Client: My target is a LexA family protein from Eubacteriales, and my binder is an antibody Fv.

Target sequence: MSLHSEAPAIPPGFMPMPEMMQVPLIGSIACGTPILAEQNIKSYIGVPAAWRADFALECHGDSMAPTICDGDVVCIRKQPEVEQGQIAAVRIGEEATLKHFYYQNDVMTLLADNPSVCPPMVYTGPQLEEVEVEGLAVGFCRGLV

Starting design: VH: QVQLQESGPGLVAPSQSLSITCTVSGFSFRMFGLNWVRQPPGKGLEWLGMISKKGKTSYNSALKSRLSISKDNSKSQVFLKMNSLHTDDTARYYCAREADKSLDYWGQGTTLTVSS VL: DIVLTQSPASLSASVGETVTITCRASGNVDRTLAWYQQKQGKSPQLLVYYARILADGVPSRFSGSGSGTQYSLKINSLQPDDFGSYYCQHYDDGVWTFGGGTKLEIK

Computed backbone of the complex, before any changes:
């Protein structure tokens, strides 16, 4: 804290403004590149710093409806693993998708919130080598228009 | 909890071979690659080689003729073999997990001394 | 192959100071650059990857920056536990490269 930049006191009845940070919004993922490669970055967006997000993805389709809808901008914390049941951004081939992640006894199960659109996906043995966890979904932004 | 544990012979005579095992737990072994890195006493880090999650290997070009890396998915183990040992191979040998083109978890390492 | 040149090779600093360590790549590494800390007698630990993303559990007084061929690790408000060696690293197409290291000593 600097003596020259001490924040003003918050007036009664008001909330402090959330601290914001910039993260890259990922567009198309070029074949064979890491998701955060510069060529994959579409733009930068502001998100709450408390989310500790590292990048964002635009959701296409309804597999995670009604939780995450088509057009939502989903903020991802970059990490190679997630906890049971968390919504992970996972890469299969050159496509990223959002699913609830479950892993036990060398069986991975990826579940959509909308099973009528996307049935459960199960990976075992050598199939596990085809999936890469890109990170944890930590929040989303949704426009009304 | 992610854990990597190296196990090796400690002391080996010159011209003999080294075999070190890295045993891992706490993560999905098939979803990550592993690397071997060594550090001679008082010196920097030297990459030895890697094995990808799909079993593809690559090696430090200066050492390639003496190195072999393999894994056993059923035991969650990665193996380093090095032939024709020299006293210059004395170092601490680490295994480390690859994630996002970096090494996010390292074992505590095992010391190899090559001496007659 | 990419060569990583760290500078300085060593430096001395006092607790509470801010230091910057640099890593220069011989070619564009497109922010695929990591930083490691190695305390005396311990294994290396990942601090930063993709040039700027802090690894889990790393204090915010550490920060990475850079692009192209020039990268930096900044350590604000040095703590006694921060003294040791620091390494940068790049990976491309099956080849892992480490910088020569920077030794950070207490003054």

Where does the antibody sit?

Consultant: Every structure and effect here is a computed prediction, not a measurement. Numbering runs sequentially along each chain.

The heavy chain covers the target's Pro80 and Glu81, a hydrophobic patch around Tyr103, Met108 and Leu128, and the stretch from Gly125 to Glu129. The light chain meets target Pro34, Leu36, Glu38 and Asp54. Both chains reach target Lys78. Each candidate is compared with the reference, the best design so far.

Client: What is the expected effect of heavy-chain S28K with light-chain R31K?

Consultant: Much weaker predicted binding. Heavy-chain Ser28 hydrogen-bonds to target Tyr103, and light-chain Arg31 forms a salt bridge with target Glu38. Lysine may reproduce neither geometry, but the candidate cannot be placed reliably, so the cause is uncertain. The starting design remains the reference.

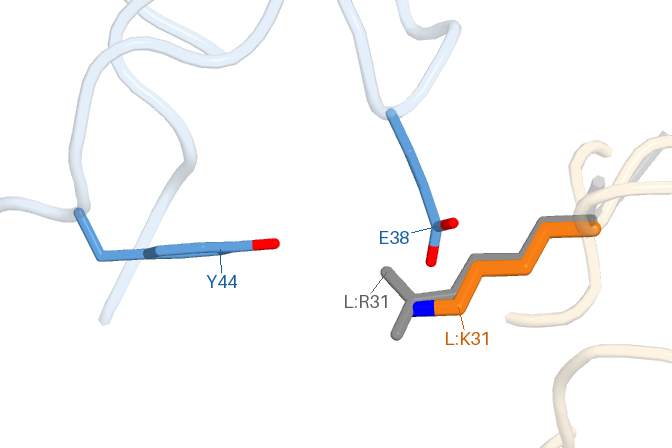
Light-chain R31K overlaid on the earlier pose, with the old side chain gray, the new one orange, and target Glu38 and Tyr44 blue. Each close-up shows one of several predicted models, with close polar atoms joined by dashes; some don't hold up in repeat predictions, and the text doesn't count them.

Client: Does heavy-chain R30Y/F32W reduce affinity?

Consultant: Yes, predicted affinity falls sharply. In the reference, heavy-chain Arg30 pairs with target Glu129, while heavy-chain Phe32 rests against target Pro80 and Glu81. Tyrosine removes a charge and tryptophan adds bulk, but no dependable pose emerges to show which matters.

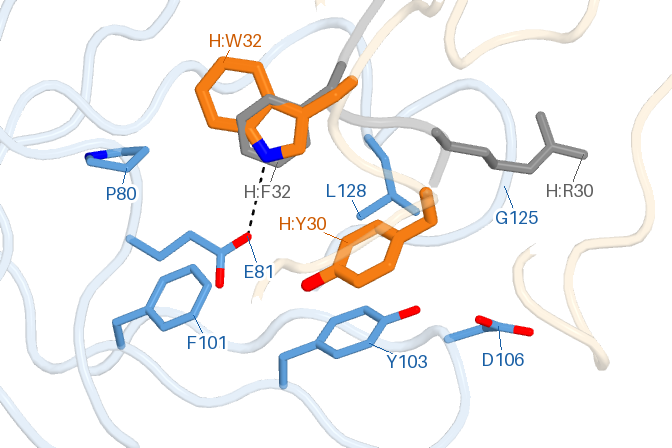
Heavy-chain R30Y/F32W, with target Pro80, Glu81, Tyr103 and Leu128.

Client: Is heavy-chain R30H/D100Y worse at binding than the reference?

Consultant: Yes, it is predicted to be far worse. The swaps remove salt bridges from heavy-chain Arg30 to target Glu129 and from heavy-chain Asp100 to target Lys78. Both new rings pack and form hydrogen bonds, but these apparently fail to compensate. Heavy-chain Ser28 also loses target Tyr103.

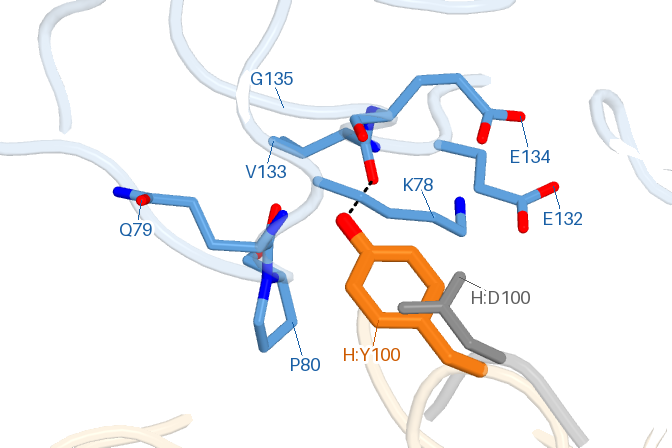
Heavy-chain D100Y, with target Lys78, Gln79, Pro80 and Glu134.

Client: What should I expect from heavy-chain R30Y/M31R?

Consultant: It is expected to enhance binding, and becomes the reference. Heavy-chain Tyr30 gives up the salt bridge to target Glu129, but still lies along that stretch and gains a backbone hydrogen bond there. Heavy-chain Arg31 keeps methionine's contacts with target Met108 and Leu128, adding Tyr103 and a salt bridge to Glu81. Its long stem and charged tip plausibly suit a greasy patch beside an acid, though neither swap is tested alone. Heavy-chain Ser28 switches from target Tyr103 to Asp106.

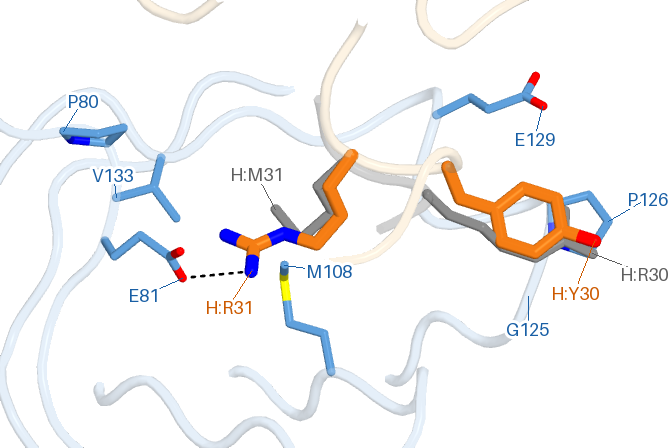
Heavy-chain R30Y/M31R, with target Glu81, Met108, Pro126 and Glu129.

Client: Does heavy-chain R31H/F32Y lower affinity?

Consultant: Yes, modelled affinity drops steeply. Histidine is short and mostly neutral, so it probably cannot replace arginine's bridge to target Glu81. Tyrosine adds a hydroxyl to the ring that meets target Pro80. With the pose uncertain, either could be responsible.

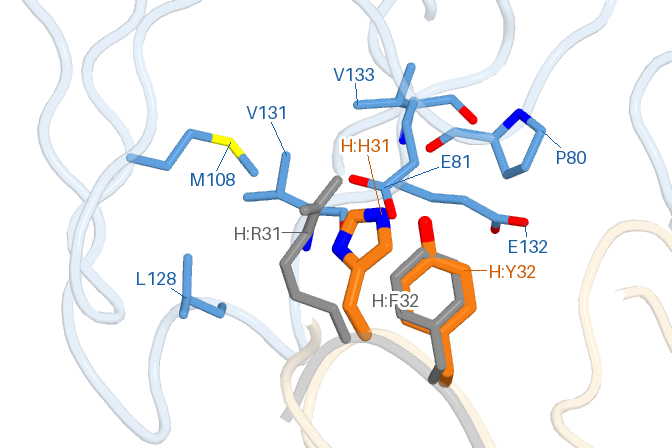
Heavy-chain R31H/F32Y overlaid on the earlier pose, with target Pro80, Glu81 and Met108.

Client: Does heavy-chain Y30N/R31K bind less well than the reference?

Consultant: Yes, far less well in the prediction, and without a trustworthy pose. Asparagine offers less surface than tyrosine for target Pro126 and Leu128. Lysine keeps the charge but lacks arginine's flat, multiply hydrogen-bonding tip, which may matter near target Glu81 and Tyr103.

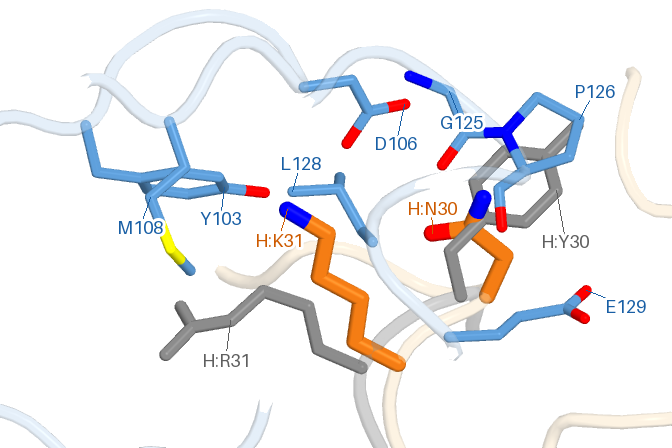
Heavy-chain Y30N/R31K overlaid on the earlier pose, with target Tyr103, Met108, Pro126 and Leu128.

Client: For my report, what is the expected effect of heavy-chain R31E/K53I?

Consultant: It is expected to diminish binding greatly, and the antibody sits differently. Heavy-chain Glu31 now meets target Glu83 and Gln84. Heavy-chain Ile53 contacts target Glu81, Phe101 and Tyr103, whereas lysine bonds to the backbone of Glu129. Reversing the charge that faces target Glu81 could help drive this move.

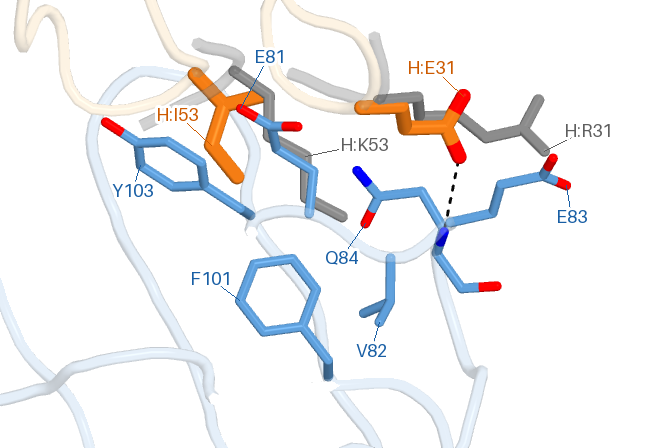
Heavy-chain R31E/K53I, with the old binder overlaid on the new pose beside target Glu81, Glu83, Gln84 and Phe101.

Client: Does heavy-chain R31H/K53Q reduce affinity?

Consultant: Yes, computed affinity is much lower. The swaps remove positive charges facing target Glu81 and Glu129, which likely suits this acidic surface poorly. The placement is too uncertain to describe new contacts.

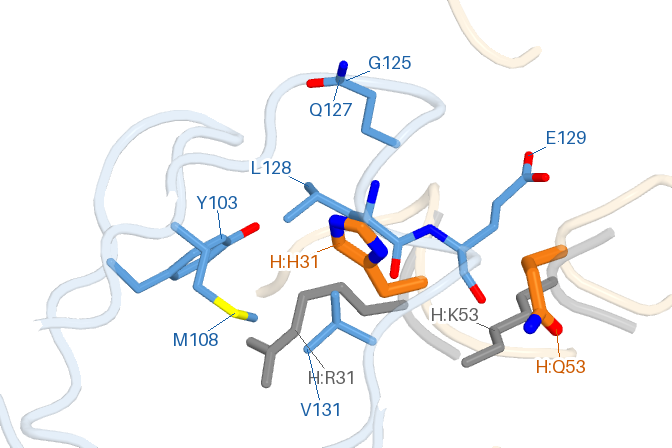
Heavy-chain R31H/K53Q overlaid on the earlier pose, with target Tyr103, Leu128 and Glu129.

Client: Is heavy-chain F29L with light-chain V29L worse than the reference?

Consultant: No, it is predicted to bind better, and both swaps carry forward. Neither position touches the target consistently, before or after, and heavy-chain Ser28 loses its bond to target Asp106. The contacts do not explain the gain; the leucines may adjust how their loops sit.

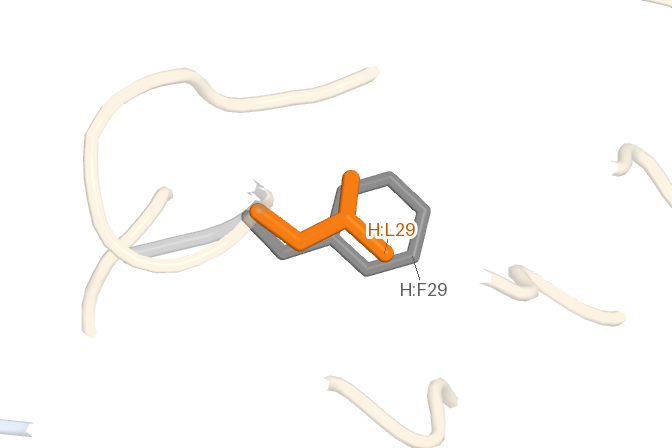
Heavy-chain F29L, with no target residue near enough to draw.

Client: How should heavy-chain A99T with light-chain Y49T affect binding?

Consultant: It is expected to have little effect, so the reference stands. Heavy-chain Thr99 touches target Pro80 as alanine does. Light-chain Thr49 loses tyrosine's packing and hydrogen bond with target Lys78, and heavy-chain Phe32 and Arg97 lose target Glu81. These contacts seem dispensable in this setting.

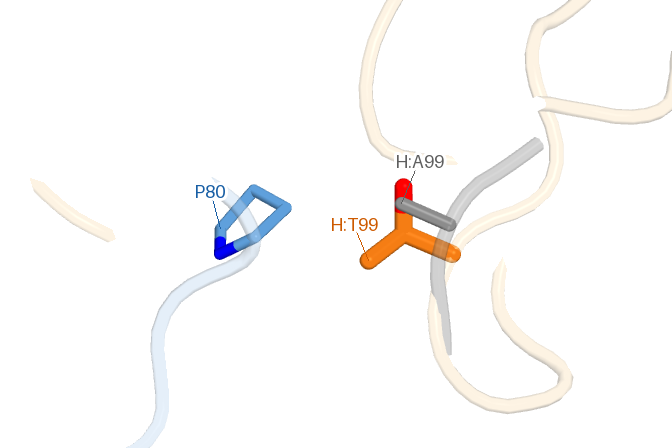
Heavy-chain A99T, with target Pro80.

Client: Does heavy-chain Y30R/D104N cost affinity?

Consultant: No, predicted affinity seems steady, and the reference is unchanged. Heavy-chain Arg30 regains the bridge to target Glu129 and still covers Gly125, Pro126 and Leu128, although heavy-chain Arg31 loses target Leu128. Heavy-chain position 104 only grazes target Pro80 either way. Arginine's long stem may stand in for the ring.

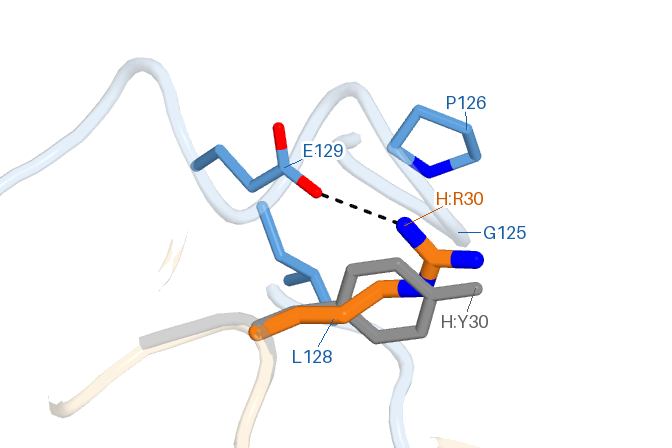
Heavy-chain Y30R, with target Gly125, Pro126, Leu128 and Glu129.

Client: Is heavy-chain Y30F with light-chain R52Y a poorer binder than the reference?

Consultant: No, they are predicted to be comparable, and neither swap is kept. Heavy-chain Phe30 covers the same target residues, suggesting tyrosine's hydroxyl adds little. Light-chain Tyr52 bonds to the backbone of target Asp54 as arginine does, an interaction that needs no charge.

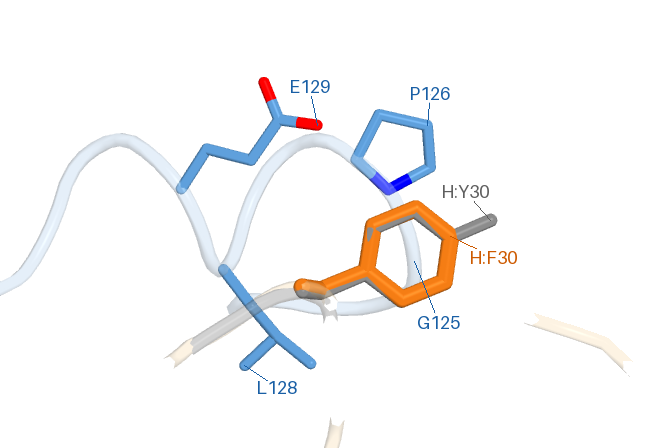
Heavy-chain Y30F, with target Gly125, Pro126, Leu128 and Glu129.

Client: What effect is expected from heavy-chain R97I with light-chain I53T?

Consultant: A large predicted loss of binding. Heavy-chain Ile97 cannot make arginine's salt bridge to target Glu81. Light-chain Ile53 nestles against target Asp54 and Lys78, while the smaller threonine only brushes Asp54. Light-chain Asp30 and Arg31 also lose target Glu38, suggesting that the disturbance spreads.

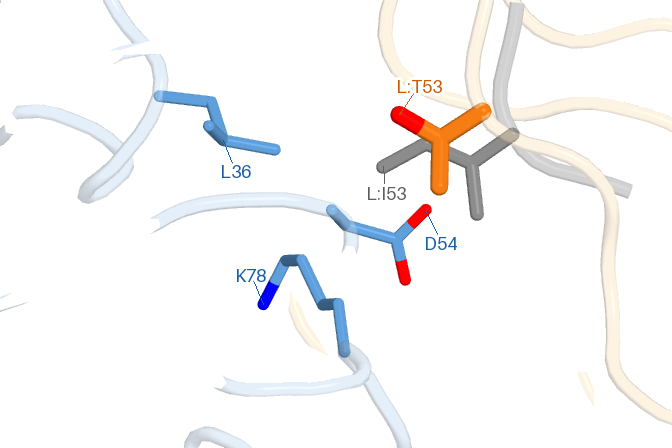
Light-chain I53T, with target Leu36, Asp54 and Lys78.

Client: Does light-chain R31Y/I53H weaken affinity?

Consultant: Yes, predicted affinity decreases greatly. Neither new ring keeps a steady contact, so the bridge to target Glu38 and the packing against Asp54 and Lys78 vanish together. Heavy-chain Arg97 loses target Glu81 too. The two swaps' shares cannot be separated.

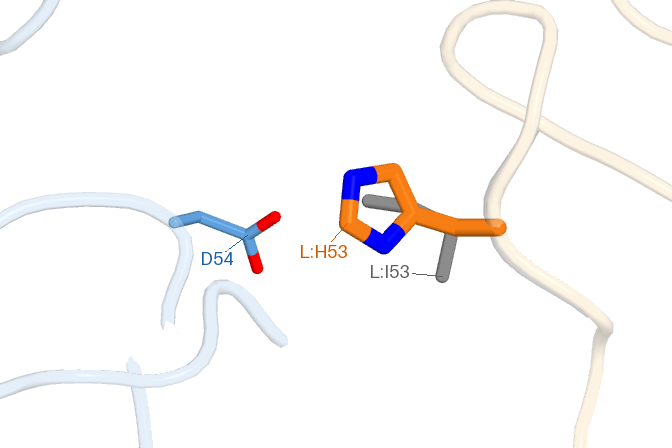
Light-chain I53H, with the old binder overlaid on the new pose beside target Asp54.

Client: Is heavy-chain L34A/K101D worse at binding than the reference?

Consultant: No, it is predicted to be better, and becomes the reference. Heavy-chain position 34 has no lasting target contact either way. Heavy-chain Asp101 just skims target Pro34, where lysine makes no regular contact, and light-chain Tyr50 loses target Leu36. That leaves the gain unexplained, though altered internal packing or loop shape is possible.

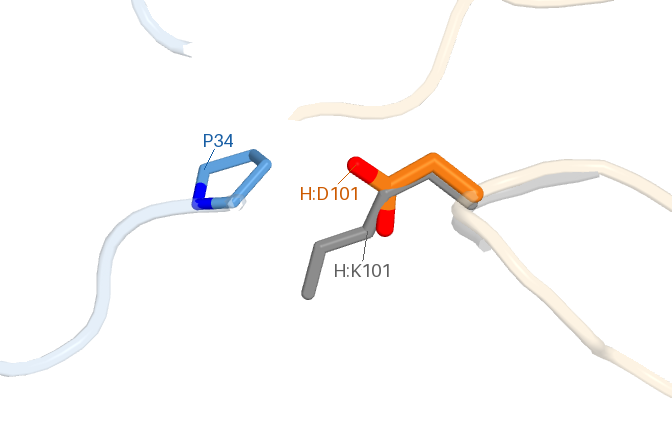
Heavy-chain K101D, with target Pro34.

Client: What is the expected effect of heavy-chain R31I/R97Q?

Consultant: It is expected to diminish binding severely. Both arginines pair with target Glu81 in the reference, and neither replacement is charged. Leaving that acid without its partners is a plausible cause, though there is no reliable pose to inspect.

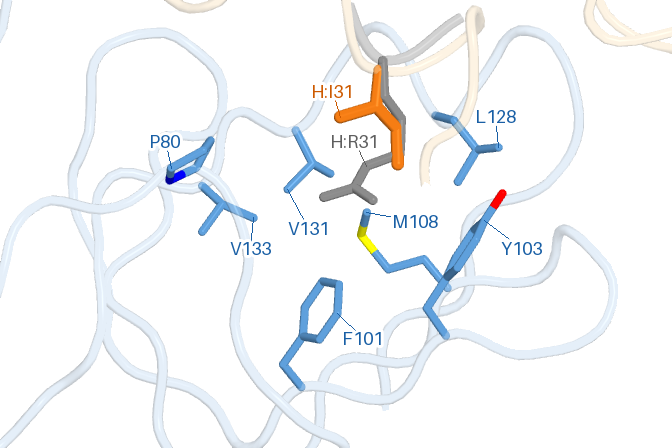
Heavy-chain R31I, with target Pro80, Tyr103, Met108 and Leu128.

Client: Does heavy-chain Y30F/R97N reduce affinity?

Consultant: Yes, predicted affinity decreases. Heavy-chain Asn97 loses the bridge to target Glu81, and heavy-chain Phe32 also parts from that residue. Heavy-chain Phe30 keeps most of its packing but loses target Glu129, while light-chain Tyr50 regains target Leu36. Since Y30F is tolerated in an earlier pairing, R97N is the likelier cause.

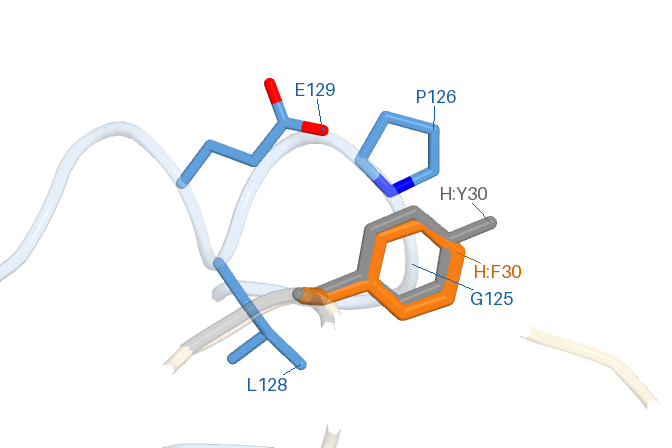
Heavy-chain Y30F, with target Gly125, Pro126, Leu128 and Glu129.

Client: Which design comes out best overall?

Consultant: The one carrying heavy-chain F29L/R30Y/M31R/L34A/K101D and light-chain V29L. It is predicted to bind far better than the start, with a confidently modelled interface.

Final design: VH: QVQLQESGPGLVAPSQSLSITCTVSGFSLYRFGANWVRQPPGKGLEWLGMISKKGKTSYNSALKSRLSISKDNSKSQVFLKMNSLHTDDTARYYCAREADDSLDYWGQGTTLTVSS VL: DIVLTQSPASLSASVGETVTITCRASGNLDRTLAWYQQKQGKSPQLLVYYARILADGVPSRFSGSGSGTQYSLKINSLQPDDFGSYYCQHYDDGVWTFGGGTKLEIK

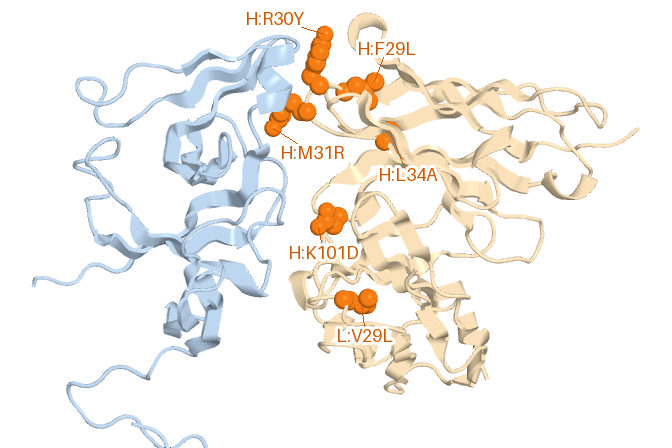
The whole final complex, with the target pale blue, the binder pale orange, and side chains that differ from the start as orange spheres.

Client: So what does this target want from a binder?

Consultant: The predictions favor positive charge facing its acids, with packing alongside. Around target Glu81, that means heavy-chain Arg31, which also reaches the hydrophobic patch, and heavy-chain Arg97, with heavy-chain Phe32 against target Pro80. Every candidate replacing one of these three fares worse, always with another swap present, although one candidate that keeps Arg97 loses its bridge at no evident cost.

Heavy-chain position 30 seems to need enough surface to cover target Gly125, Pro126 and Leu128. Tyrosine, phenylalanine and arginine can each serve. The favored design also keeps heavy-chain Lys53 at target Glu129, heavy-chain Asp100 at target Lys78, light-chain Arg31 at target Glu38, and hydrophobic light-chain Ile53 against target Asp54 and Lys78.

There appears to be latitude at heavy-chain positions 99 and 104 and light-chain positions 49 and 52. Loop residues with little or no target contact are worth varying, since paired swaps there improve predicted binding. The predictions argue against stripping or reversing the charges around target Glu81, enlarging heavy-chain Phe32, or making light-chain Ile53 polar. Nor do they support assuming that lysine or histidine can replace an interface arginine.